Designing a minibinder against a transthyretin-like protein

The target is a transthyretin-like family protein from Strongyloidea, a group of parasitic nematodes, and the sequence may cover just one domain. The site is a set of strands and neighboring loops, where charged side chains surround a few aromatic and aliphatic ones.

Target sequence: MQAFIFLLFASSCHCVMNFGRLQSAGVKGLVYCKGKPAKGVSVKLYEKEVMFDRLMDKGKTDKYGAFKLWGRAREWSDIEPVLYIYNKCGRRFARKVTIDIPSTYITHFGQKVKFYDVRKVELSKS

The starting binder has 66 residues and lays two helices on this site: STKEEIREAMMFIMMDFLDDILEQRQRAARQAGQQGQQAEQADEQAKAEMRAMRERFYAIMDAILD

All structures and effects here are computed, from predicted complexes assessed at the interface, and none is measured. Each mutant is built on and compared with the working design, the best so far.

The Phe12Tyr and Asp19Ile mutant shows a large predicted affinity loss, with no reliable placement on the target. Originally, binder Phe12 rests on target Leu30 and Arg119, while binder Asp19 forms salt bridges with target Lys28 and Lys68. Isoleucine cannot pair with lysines, and tyrosine adds a hydroxyl near a greasy contact, so either could be responsible.

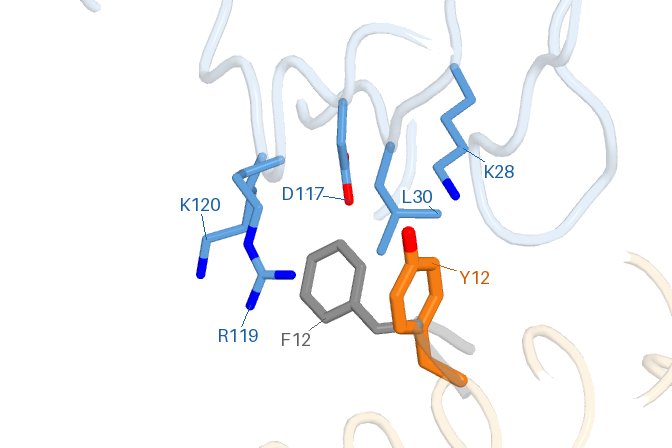
Phe12Tyr laid onto the earlier pose near target Leu30 and Arg119, with the old side chain gray, the new one orange and target residues blue. Here and below, any dashes link polar atoms that lie close in one sampled model; the text follows the consensus of the predictions, so the two can differ.

Bearing Glu23Asp and Asp43Arg, the binder is predicted to bind far less strongly, and its pose is uncertain. Binder Glu23 had touched target Lys112, and binder Asp43 had paired with target Arg72. The new arginine would face a like charge, a plausible source of trouble.

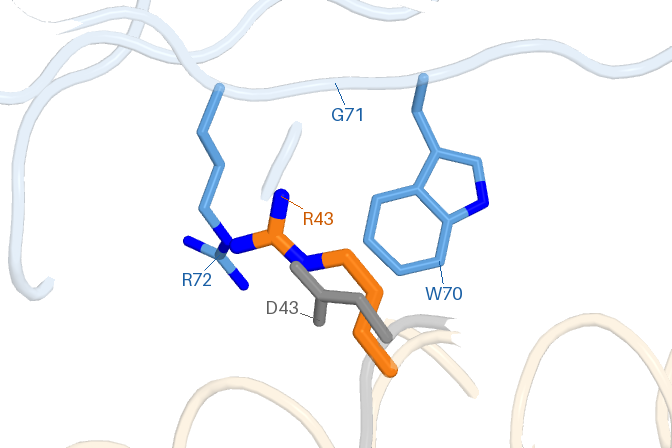
Asp43Arg laid onto the earlier pose, near target Trp70 and Arg72.

What Glu23Asp and Asp43Gln do together is sharply reduce predicted binding. Binder Asp23 still reaches target Lys112. Binder Gln43 touches target Trp70 and hydrogen-bonds to Arg72, but the salt bridge is gone, and a neutral amide seems a poor substitute.

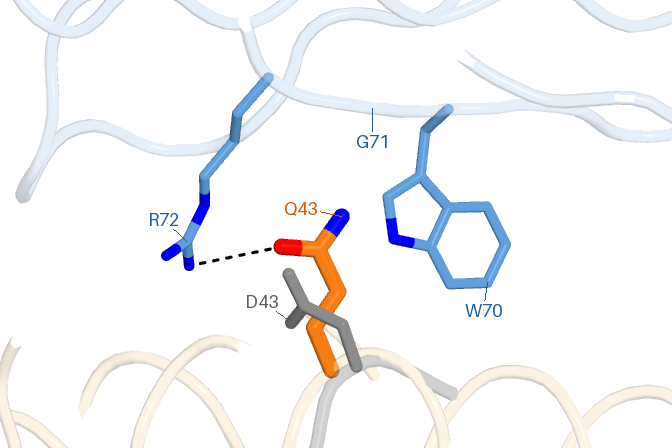
Asp43Gln beside target Trp70 and Arg72.

Asp43Gln alone also gives a large predicted affinity loss, this time without a trustworthy pose. Changing this residue is enough to do the damage, which suggests that target Arg72 needs a negative partner.

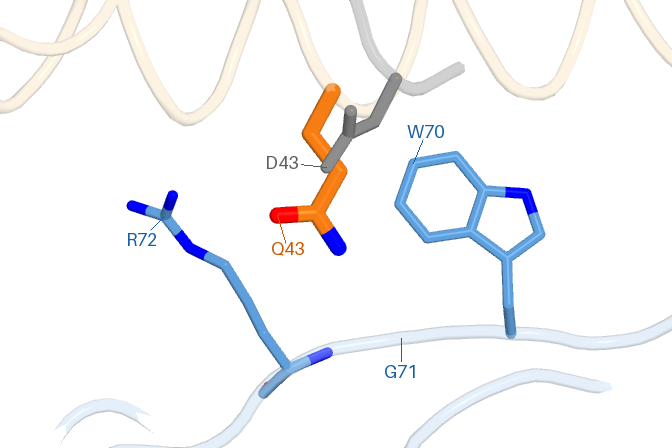
The single mutation Asp43Gln, with target Trp70, Gly71 and Arg72.

With Met11Ile and Ala39Leu, the binder is expected to bind more strongly, and this becomes the working design. Binder Ile11 keeps methionine's contact with target Tyr64 but gives up Leu30. Binder Leu39 reaches target Arg72, which alanine did not, and binder Glu8 gains a hydrogen bond to target Tyr32. This mutant alone cannot tell us which mutation helps.

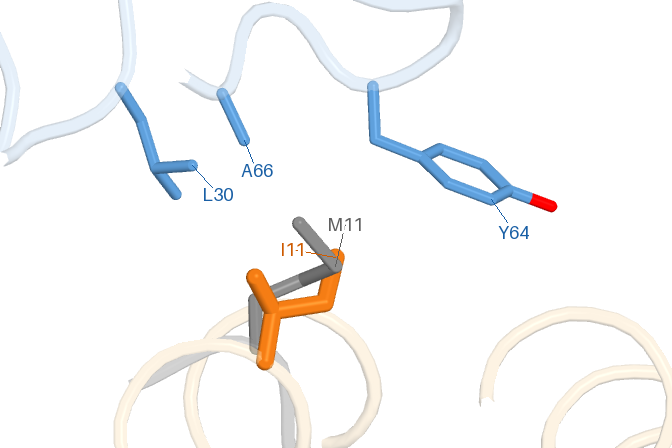
Met11Ile near target Leu30, Tyr64 and Ala66.

Phe12Trp and Leu22Val reduce modelled binding. Tryptophan keeps the contacts with target Leu30 and Arg119 and adds Gly29 and Asp117, while valine still meets target Trp70 and Phe115. However, binder Glu8 loses its bond to target Tyr32. The bulkier ring may shift the helix, or the shorter valine may fill its space less well.

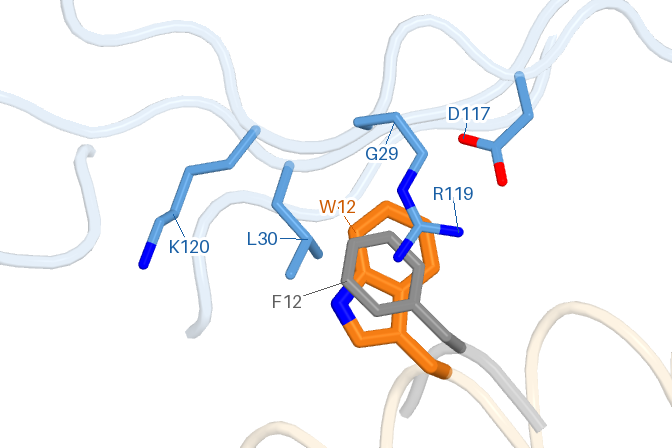
Phe12Trp among target Gly29, Leu30, Asp117 and Arg119.

The Gln34Leu mutant shows a predicted affinity gain and becomes the working design. Neither side chain at this binder loop position makes steady contact with the target. Elsewhere, binder Met15 settles against target Ala66, and binder Glu44 is no longer close to the like-charged target Asp57, so the benefit may be indirect.

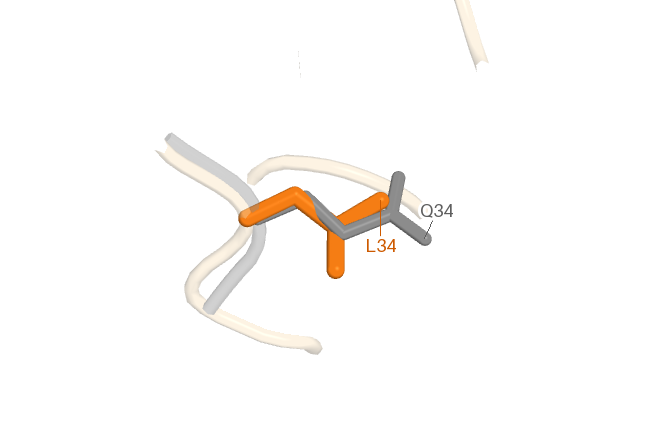
Gln34Leu, with no target residue close enough to draw.

Bearing Arg27Gln, the binder has about the same predicted strength, and the mutation is not kept. Neither residue holds on to the target, and small additions elsewhere, such as a hydrogen bond from binder Gln26 to target Arg72, bring no evident benefit.

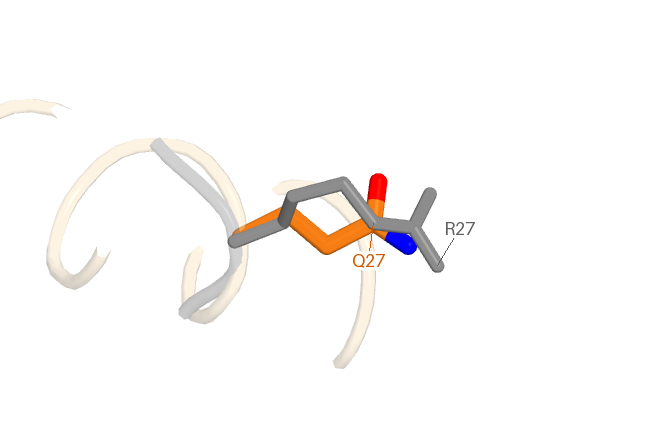
Arg27Gln, with no target residue within drawing range.

What Phe12Gln and Gln26Val do is cut predicted binding heavily, leaving no dependable pose. A polar amide replaces the ring that sat on target Leu30, and a short branched side chain replaces the glutamine that lay against target Trp70. Both contacts could suffer.

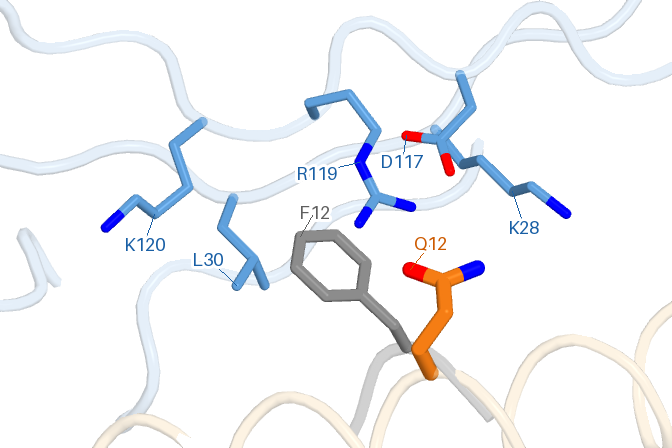
Phe12Gln laid onto the earlier pose, near target Leu30 and Arg119.

Phe12Gln with Met15Leu likewise brings a large predicted affinity loss and an unresolved placement. Binder Met15 had lain against target Lys28 and Ala66, where branched leucine might fit poorly. Phe12Gln is common to this mutant and the previous one, making it a suspect, though it is never tested alone.

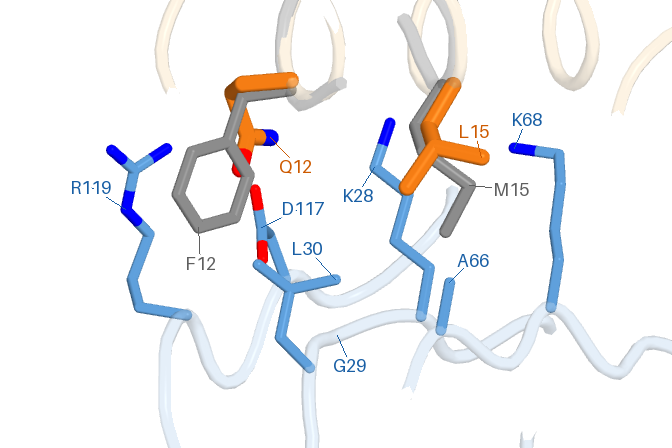
Met15Leu and Phe12Gln laid onto the earlier pose, near target Lys28, Leu30, Ala66 and Arg119.

Carrying Glu8Val and Arg30His, the binder is predicted to bind about as strongly as before, so the working design stands. Valine gives up the salt bridge to target Lys120 and the hydrogen bond to Tyr32, only grazing both. Histidine keeps target Gly110 and adds Phe109. Either the glutamate's bonds matter little or the changes offset each other.

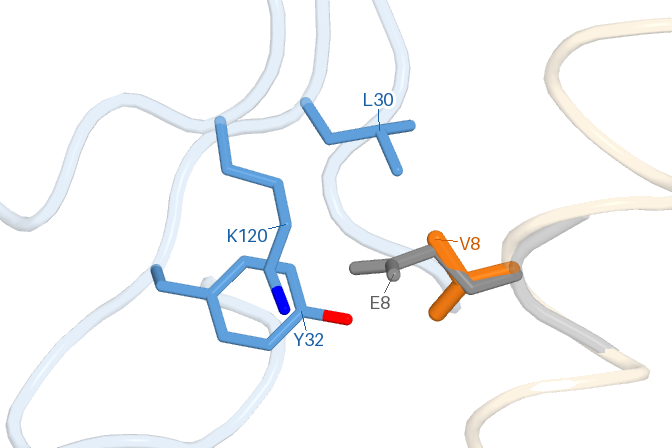
Glu8Val near target Leu30, Tyr32 and Lys120.

Glu55Gln basically leaves computed binding as it was and is not adopted. It removes a negative charge near target Asp62, which the glutamine only brushes. That repulsion was presumably mild.

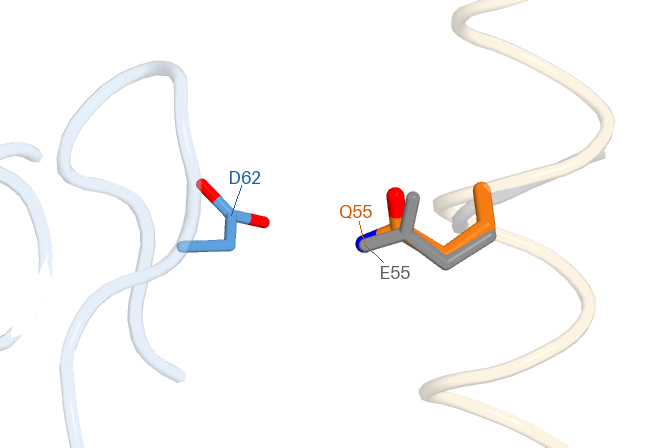
Glu55Gln beside target Asp62.

The Met15Arg and Asp19Asn mutant suffers a large predicted affinity loss and cannot be placed with confidence. It puts a positive charge near target Lys28 and Lys68 while removing the aspartate that paired with them. Electrostatics is a likely cause, though the two effects cannot be separated.

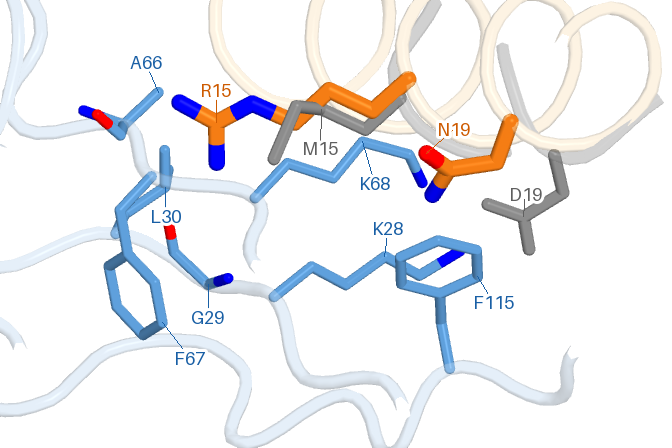
Asp19Asn and Met15Arg laid onto the earlier pose, near target Lys28, Lys68 and Phe115.

With Leu39Phe, the binder's expected strength is essentially unchanged, and leucine stays. The ring keeps target Arg72 and reaches Phe109, and binder Glu40 gains a salt bridge to Arg72, but binder Gln26 leaves target Trp70. The added contacts yield no net benefit.

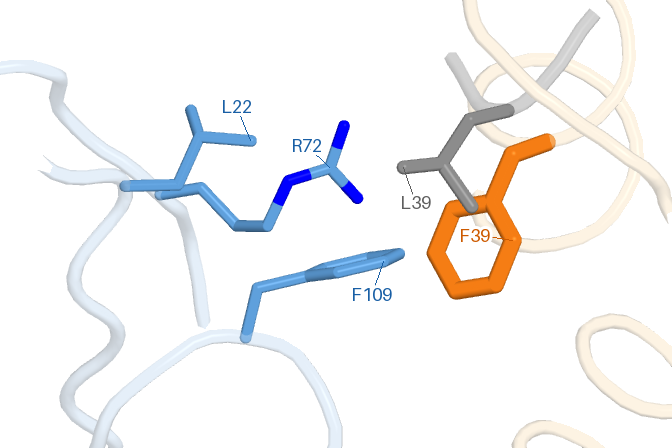
Leu39Phe near target Arg72 and Phe109.

What the reversion Leu39Ala does is leave predicted binding about level, and it too is set aside. Alanine loses the contact with target Arg72 at no clear cost. This points to Met11Ile as the likelier source of the earlier paired gain, although Gln34Leu has since changed the background.

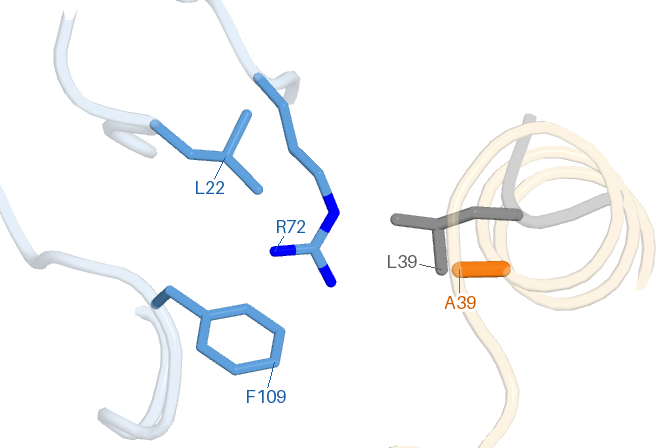
Leu39Ala with target Arg72 and Phe109.

The Arg30His and Arg56Asp mutant shows predicted affinity parity and is not carried forward. Histidine again adds target Phe109 to the Gly110 contact, while binder position 56 has no steady target partner with either charge. Both positions appear tolerant.

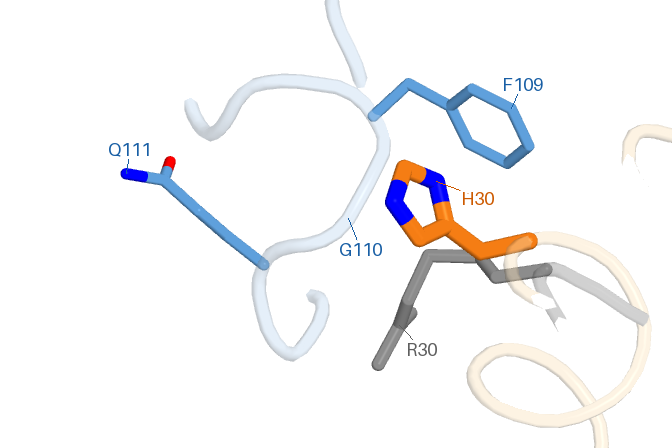
Arg30His beside target Phe109, Gly110 and Gln111.

Bearing Phe12Arg and Lys47Ala, the binder is modelled to bind much less strongly. Binder Arg12 still touches target Leu30 and hydrogen-bonds to the backbone of Arg119, but sits near that residue's positive charge. Alanine abandons everything binder Lys47 did: a salt bridge with target Asp57, packing against Trp70 and a hydrogen bond to its backbone. Either change could be costly.

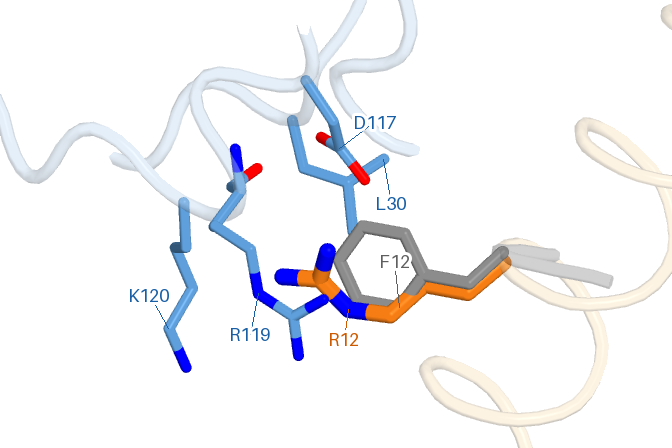
Phe12Arg near target Leu30, Asp117 and Arg119.

Tyr58His sharply reduces predicted binding. Binder Tyr58 lies across target Asp62, Lys63 and Tyr64. Histidine keeps the hydrogen bond to target Asp62 but packs only against Tyr64, which also loses its hydrogen bond from binder Arg7. The larger ring's coverage seems to matter, since the retained bond is not enough.

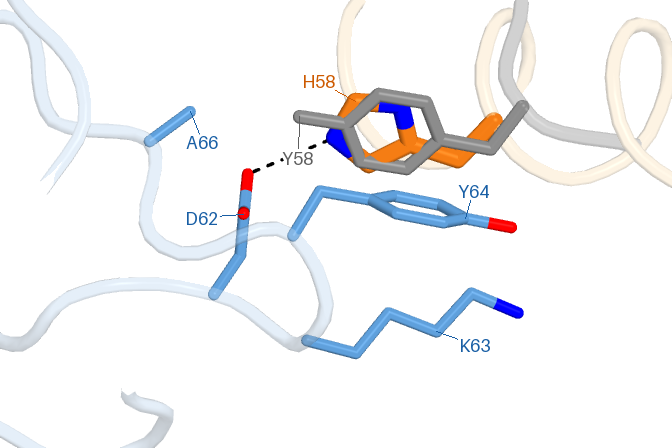
Tyr58His against target Asp62, Lys63 and Tyr64.

Glu23Asp alone gives predicted affinity parity, and the working design stays. The shorter acid still touches target Lys112. Although the background differs, this supports attributing the earlier paired losses to binder position 43.

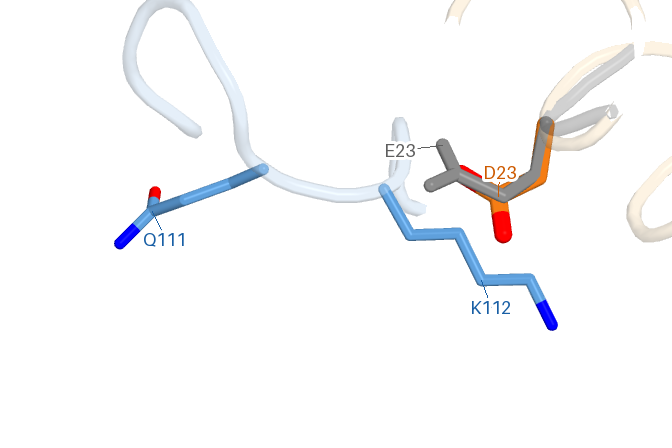
Glu23Asp near target Gln111 and Lys112.

The best design overall carries Met11Ile, Gln34Leu and Ala39Leu. It has a confidently modelled interface and is predicted to bind more strongly than the start.

Final sequence: STKEEIREAMIFIMMDFLDDILEQRQRAARQAGLQGQQLEQADEQAKAEMRAMRERFYAIMDAILD

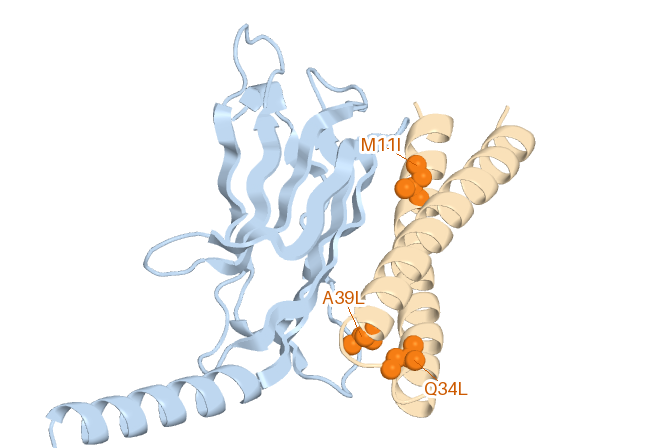
The final complex, with the target pale blue, the binder pale orange and side chains that differ from the start as orange spheres.

The predictions favor a binder that answers this target's charges and covers its exposed nonpolar surfaces. The clearest evidence, from single mutations, is for an acid at binder position 43 facing target Arg72, and tyrosine at 58 lying across target Asp62 through Tyr64. Paired mutations suggest keeping binder Phe12 on target Leu30, Met15 by target Ala66, Asp19 between target Lys28 and Lys68, and Lys47 by target Asp57 and Trp70.

The models also favor isoleucine at binder position 11, against target Tyr64, and leucine at loop position 34, while binder positions 23, 27, 30, 39, 55 and 56 tolerate the changes tried. They argue against neutralizing the key acids, placing positive charge near the target's lysines and arginines, or swapping the binder's interface aromatics for smaller or more polar side chains. Extra contacts alone do not reliably improve predicted binding.